Editing a minibinder against a YigZ family protein

A histidine near the end of a helix was the landmark of this site on the target, a YigZ family protein from the Terrabacteria group. The helix also carried aspartates and alanines, and beside it ran an exposed strand bearing two glutamates. All structures and binding effects described here were computed, not measured.

Target sequence: MSGTDRYRTIARDGAAEVEVKRSRFRCRLARVETEEAARAVVEEARRTYWDARHHCSAFRLGPRGEVQRSSDDGEPSGTAGAPMLDVLARRDVSDVVAVVTRWFGGTLLGTGGLVRAYSDAVAAALDHVGTRERRLMRRLQARVGHDTAGRLEGTVRNAAITVHGVEYRSDHAILSLAVPTESVERALADLAAWSAGSADAELGELEWVDA

Starting binder, 67 residues: MDEELFEVTDEEDDFVATVYRDRDGEYYARLPIDGLIVRFPGDGEPMSLETARRSTRRFVRRWRARR

Here is the predicted structure of the unmutated complex.
Amino acid sequence: MSGTDRYRTIARDGAAEVEVKRSRFRCRLARVETEEAARAVVEEARRTYWDARHHCSAFRLGPRGEVQRSSDDGEPSGTAGAPMLDVLARRDVSDVVAVVTRWFGGTLLGTGGLVRAYSDAVAAALDHVGTRERRLMRRLQARVGHDTAGRLEGTVRNAAITVHGVEYRSDHAILSLAVPTESVERALADLAAWSAGSADAELGELEWVDA
Amino acid sequence: MDEELFEVTDEEDDFVATVYRDRDGEYYARLPIDGLIVRFPGDGEPMSLETARRSTRRFVRRWRARR
Repeated sequence: MSGTDRYRTIARDGAAEVEVKRSRFRCRLARVETEEAARAVVEEARRTYWDARHHCSAFRLGPRGEVQRSSDDGEPSGTAGAPMLDVLARRDVSDVVAVVTRWFGGTLLGTGGLVRAYSDAVAAALDHVGTRERRLMRRLQARVGHDTAGRLEGTVRNAAITVHGVEYRSDHAILSLAVPTESVERALADLAAWSAGSADAELGELEWVDA
Repeated sequence: MDEELFEVTDEEDDFVATVYRDRDGEYYARLPIDGLIVRFPGDGEPMSLETARRSTRRFVRRWRARR
């Protein structure tokens, strides 16, 4: 019902390769946040592995996986891209592209064999690189007098609230903070209490961060 | 022939895969069912044996669940 405040992506970029009946299926995973970036990873694989006939791909983007695309790149329809995308979806990872480069090994695998090989390649790469949670944060700016800024900064850091920075102006300081979206009301109350009501806090933008 | 290093078992101590090192020093796992071979290519640095073991176990656990 309410918006998503967490989602999973890959912990790092990486690769795995599966071989069956001498055909090789090398999967590269990369964290990407746009279709342009995802397609750039695919094109890089084509340049790097110029001697392969197929560079199949699947990607999921957005905190809810709202963009999903795949490509069979000359494999029989539905034998590569769809199985790859299914692995990403079942593992519930987003902001990721998978590119599987295939070198033919001389023995035909059939459609079932291709489906399994492409799935296994993506799964192996995911198991290798691991996953990581991302959390939705709300930025805050707290304006406070110079005489209070140092104490407030110390108190905020001790409460494990993220401090992006402190900016000193001629007549006040600005603390740039971030808190989980679920904690915004508590953070505002705490800032007021810790500053004896002198801090002027203002909500900023939402941002996703690795947890 | 490549060097056999160790075997990987599932949660019930059943044998599932064997890990080898090829002549280039790269690790791979062979699953005797279907003749599947899995490799974890590095970015110019050899993968540690510990990483190879961990990655193989993660893959085997989920691969068995799908089969």

At the start, binder I37 and R39 made backbone hydrogen bonds with target E19 and E17, pairing strand with strand. Binder F40, M47 and S55 gathered around the histidine, H128, and the binder's helix laid F59 and several arginines along the target's helix.

1. After V38N+R58Y, the binder was predicted to hold the target far more loosely than the starting design, and no reliable complex emerged. V38 had rested on target V18, while R58 had hydrogen-bonded to the backbone of target D127. Either a polar amide against valine or the loss of arginine's flexible donor could have been responsible.

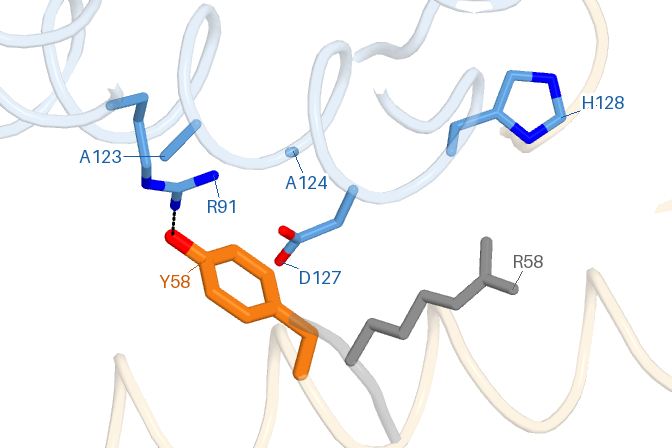
R58Y near target D127 and H128, with the old side chain gray, the new one orange and target residues blue. Throughout, dashed lines are the polar contacts of just the one model drawn; the text follows the consensus of the predictions, so the two can differ.

2. With S55T+R62K, modelled binding appeared diminished. T55 still touched target H128 but lacked serine's hydrogen bond. K62 kept the salt bridge to target D127 but stopped packing against target R91, perhaps because lysine has no flat guanidinium group. New contacts from binder L36 and F59 apparently did not compensate.

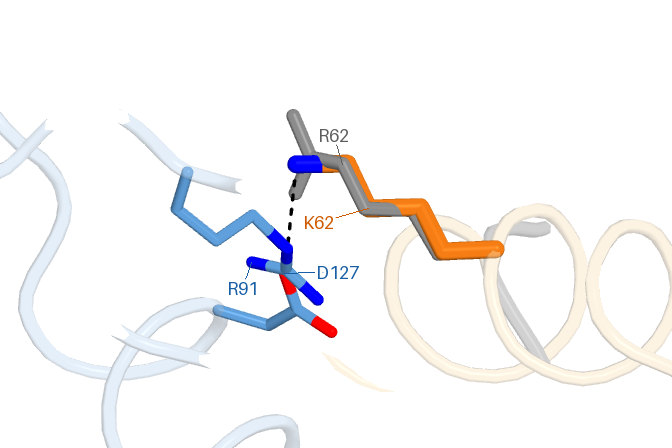
R62K beside target R91 and D127.

3. When V38R+R62W was introduced, predicted binding declined sharply, leaving no trustworthy pose. Arginine put a charge where valine had met target V18, and tryptophan could not replace the salt bridge to target D127. Either mismatch might have sufficed.

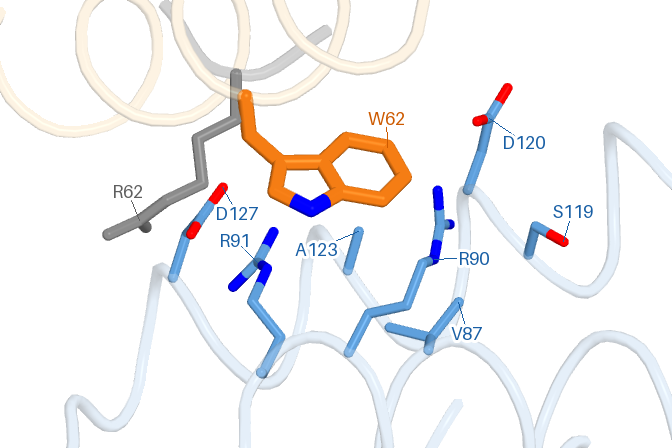
R62W among target residues including R91, D120 and D127.

4. F59G+R67K likely made a much poorer binder, whose placement was uncertain. F59 had covered target D120, A123 and A124, and R67 had paired with D120. Lysine preserved the charge, so suspicion fell more on glycine, which removes the packing surface and tends to destabilize helices.

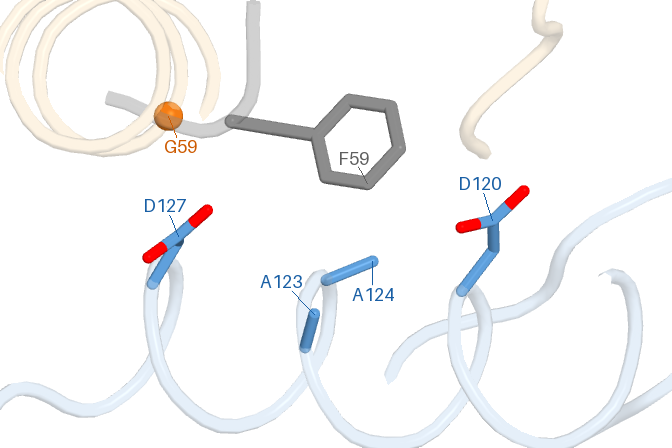
F59G opposite target D120, A123, A124 and D127.

5. For the F59V+R66I mutant, the computed verdict was inconsequential, and it was not kept. V59 lay against target A124 and D127, suggesting that a smaller hydrophobic group could serve. I66 gave up the salt bridge to target D120, although binder W63 now touched that aspartate.

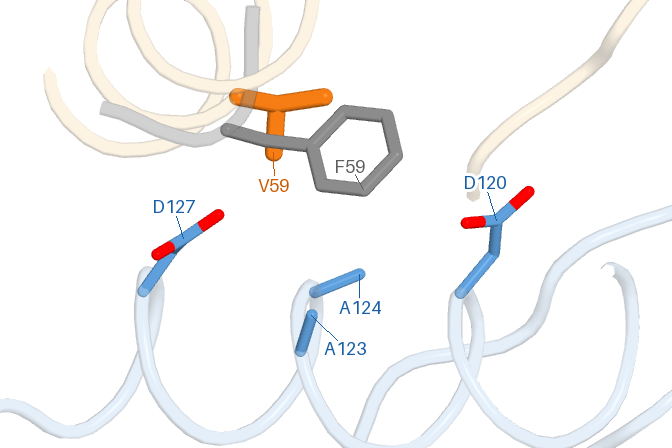
F59V facing target D120, A123, A124 and D127.

6. Predicted binding strength for L36G+F59E seemed far lower than for the running best, with no dependable pose. L36 had only grazed the target, but glycine may have loosened the binder's pairing strand. Glutamate at 59 probably suited neither the target's alanines nor its neighbouring aspartates.

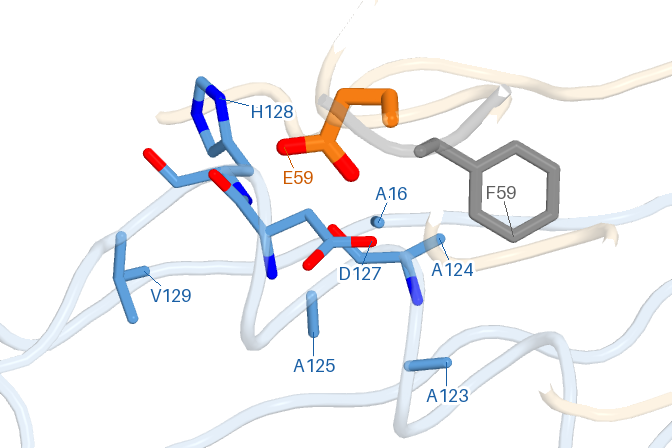
F59E laid onto the earlier design's pose, near target A123, A124, D127 and H128.

7. After I37N+R58Y, the binder was expected to grip much more loosely, and it could not be placed with confidence. I37 had both paired with and leaned on target E19. Asparagine has the same backbone groups but favors strands less. R58Y had now appeared in two heavy losses, though never alone.

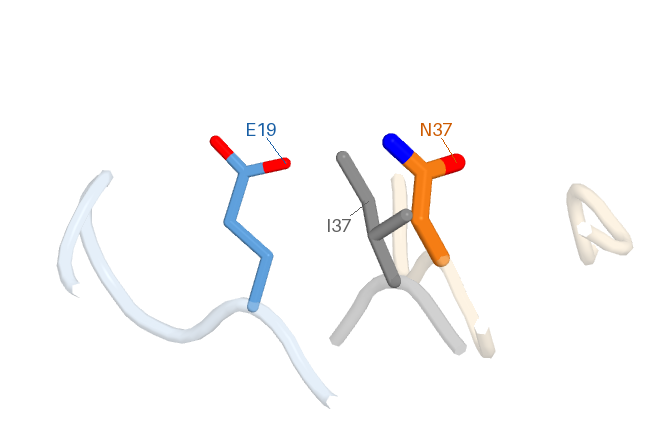
I37N beside target E19.

8. In the presence of F40Y+R62V, computed binding appeared reduced. Y40 retained phenylalanine's contacts with target A16 and H128, whereas V62 hardly reached target R91 and D127. Lost contacts at 62, or valine's poor fit in helices, offered plausible explanations.

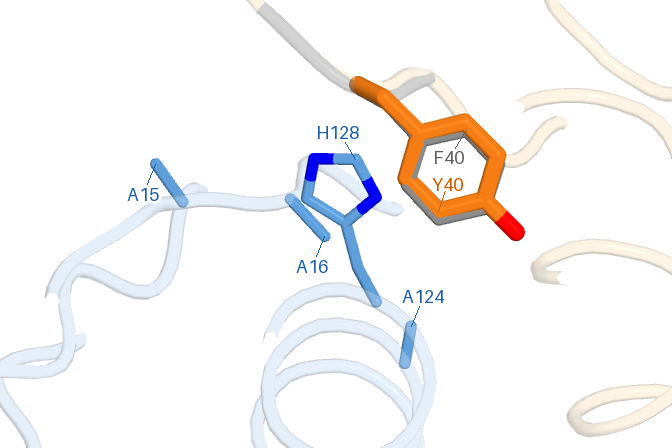
F40Y with target A15, A16, A124 and H128.

9. When R39N+R58K went into the running best, predicted binding fell steeply and no convincing complex remained. R39 had lain along target E17, and R58 against target D127. Asparagine removed a positive charge beside the acidic strand, while lysine may have reproduced arginine's hydrogen bond poorly.

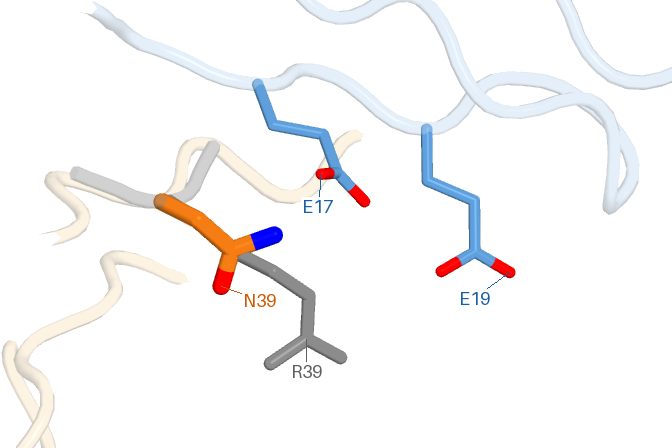
R39N next to target E17 and E19.

10. P41A+R62D was predicted to be on par with the running best and was set aside. Unlike proline, alanine has a backbone NH, and A41 formed backbone hydrogen bonds to target A15 and H128. D62 formed a salt bridge with target R91 but sat near the like charge of target D127. Gains and losses may have cancelled.

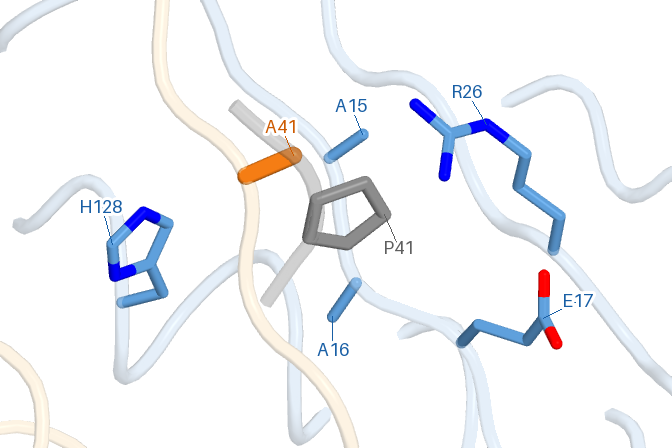
P41A with target A15, A16, E17, R26 and H128.

11. The modelled verdict on D34Q+R58L was neutral, so the starting design stayed. Position 34 had little target contact either way. L58 still leaned on target D127 without the hydrogen bond, while binder R54 reached the backbones of target D127 and H128, possibly taking over that role.

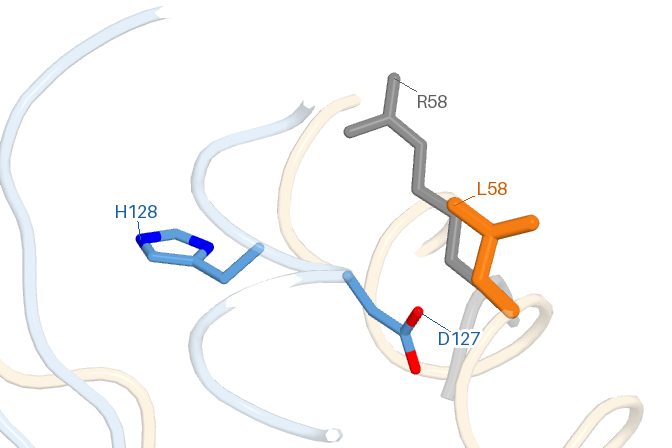
R58L against target D127 and H128.

12. Predicted binding strength for D14E+P41Y seemed higher, and this mutant became the running best. Y41 kept proline's contacts with target A15, A16 and R26, adding packing against E17 and a hydrogen bond to R26. Its backbone bonded to A15 and H128, as alanine's had. Position 14 made no lasting contact, so longer strand pairing plus an aromatic cover was the likelier cause, though the edits were not separated.

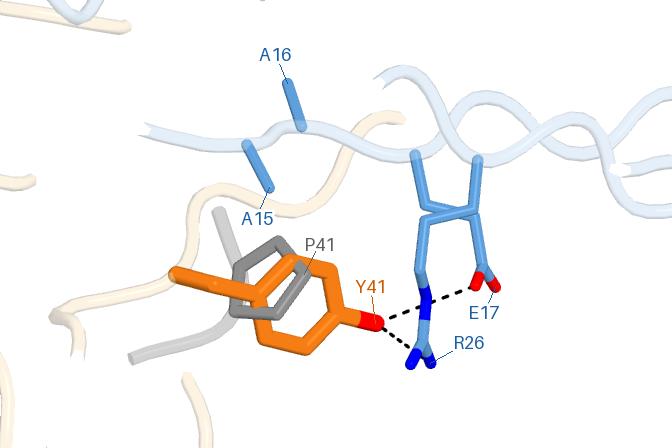
P41Y over target A15, A16, E17 and R26.

13. After G42A+E50D, the binder was predicted to hold on about as tightly as the running best, and neither edit was retained. The new methyl group merely brushed target H128, and position 50 stayed out of the interface.

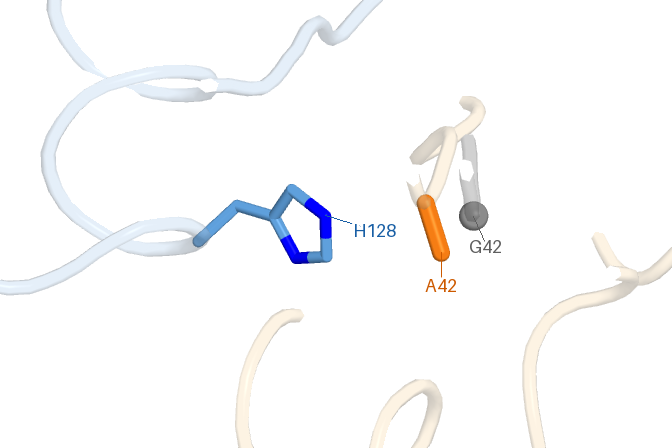
G42A near target H128.

14. With G35Y+R39H, modelled binding appeared greatly diminished, and the pose was unresolved. G35 had skimmed target E19, and R39 had paired with the backbone of target E17. Tyrosine may have strained a loop suited to glycine, while the mostly neutral histidine would have offered the glutamates little attraction.

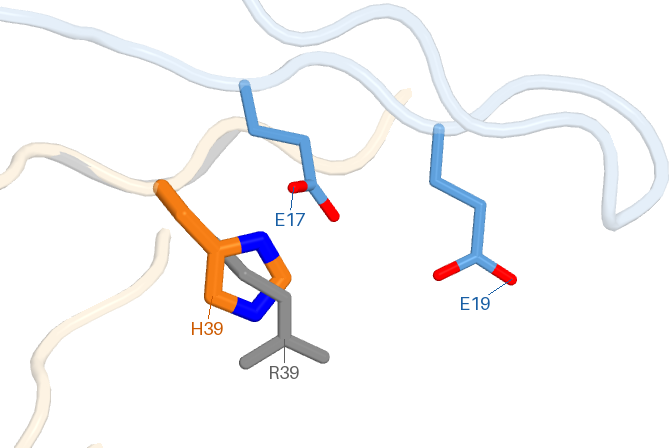
R39H alongside target E17 and E19.

15. When S55V+R66K was introduced, predicted binding held steady, leaving the running best unchanged. V55 touched target H128 without a hydrogen bond, K66 lost the salt bridge to target D120, and binder F40 slipped off target A16. Neither polar link seemed essential, so the missing bond at 55 was a doubtful explanation for mutant 2.

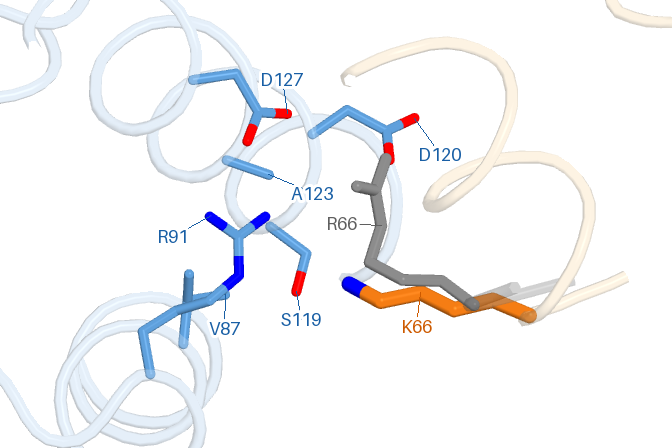
R66K amid target residues including R91, S119 and D120.

16. G35H+F59H was expected to be a far poorer binder. H35, like glycine, scarcely met target E19. H59 kept contact with target A124 and hydrogen-bonded to D127, but left A123. A polar ring may have suited the alanine patch badly, or replacing the loop glycine may have been costly.

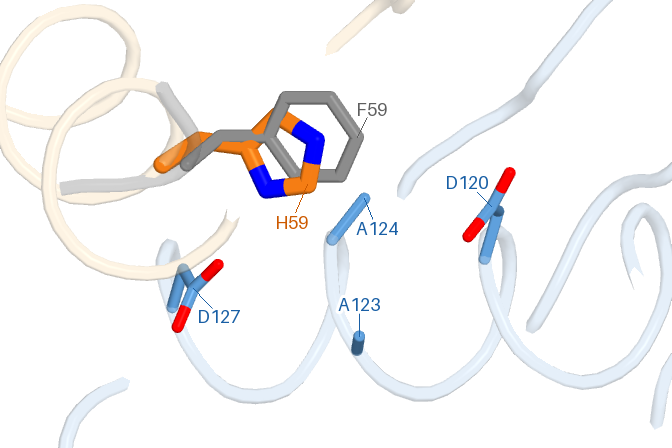
F59H across from target D120, A123, A124 and D127.

17. For D22S+R30E, the computed verdict was strongly beneficial, and both edits were carried forward. Neither position had steady target contact before or after, so direct contacts did not explain the gain. Elsewhere, binder E26 gained a salt bridge to target R26, and binder R39 gained bridges to target E17 and E19, while F40 left target A16. Altered charges on the binder's sheet may have freed E26 and R39 to reach across.

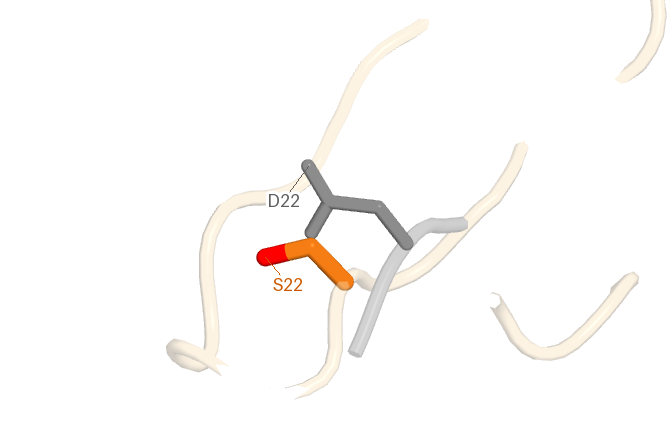
D22S, with the old binder laid onto the new pose and no target residue close enough to draw.

18. Predicted binding strength for R39V+Y41R seemed far lower than for the running best, and the binder sat differently. V39 made backbone bonds with target E17 and E19 and touched V18, but the salt bridges were gone. R41 left target A15 and R26 for the backbone of E19 and a salt bridge with D120, suggesting that the strand had slid out of register.

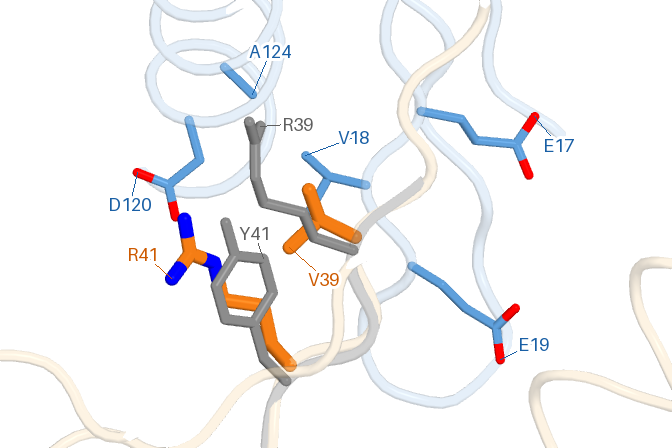
Y41R and R39V, with the old binder laid onto the new pose, near target E17, V18, E19 and D120.

The overall best was mutant 17, which carried D14E+D22S+R30E+P41Y. It was predicted to bind far better than the start, with a confidently modelled interface.

Final sequence: MDEELFEVTDEEDEFVATVYRSRDGEYYAELPIDGLIVRFYGDGEPMSLETARRSTRRFVRRWRARR

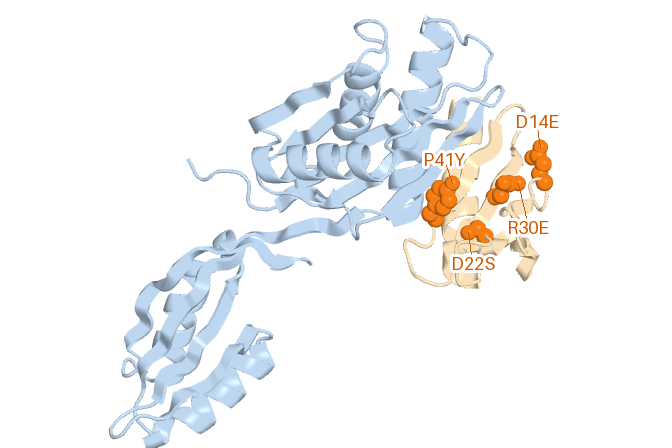
The whole final complex, with the target pale blue, the binder pale orange and side chains that differ from the start as orange spheres.

Overall, the predictions favored a binder strand paired with target A15, E17 and E19. That strand did best with hydrophobic residues at 36 to 38 around target V18, arginine at 39 for the glutamates, phenylalanine at 40 against target H128, and tyrosine at 41 reaching target R26. Behind it, the pair S22 and E30 apparently helped indirectly.

On the binder's helix, the predictions favored a hydrophobic residue at 59 over target A124, and arginine at 62 between target R91 and D127, although aspartate was tolerated alongside P41A. Positions 55, 58 and 66 each accepted an aliphatic replacement. Since every edit came paired, the warnings were tentative: the models disfavored mutants with polar residues at 37 or 38, loss of R39, bulky rings at 35 or 58, or glycine or a polar side chain at 59.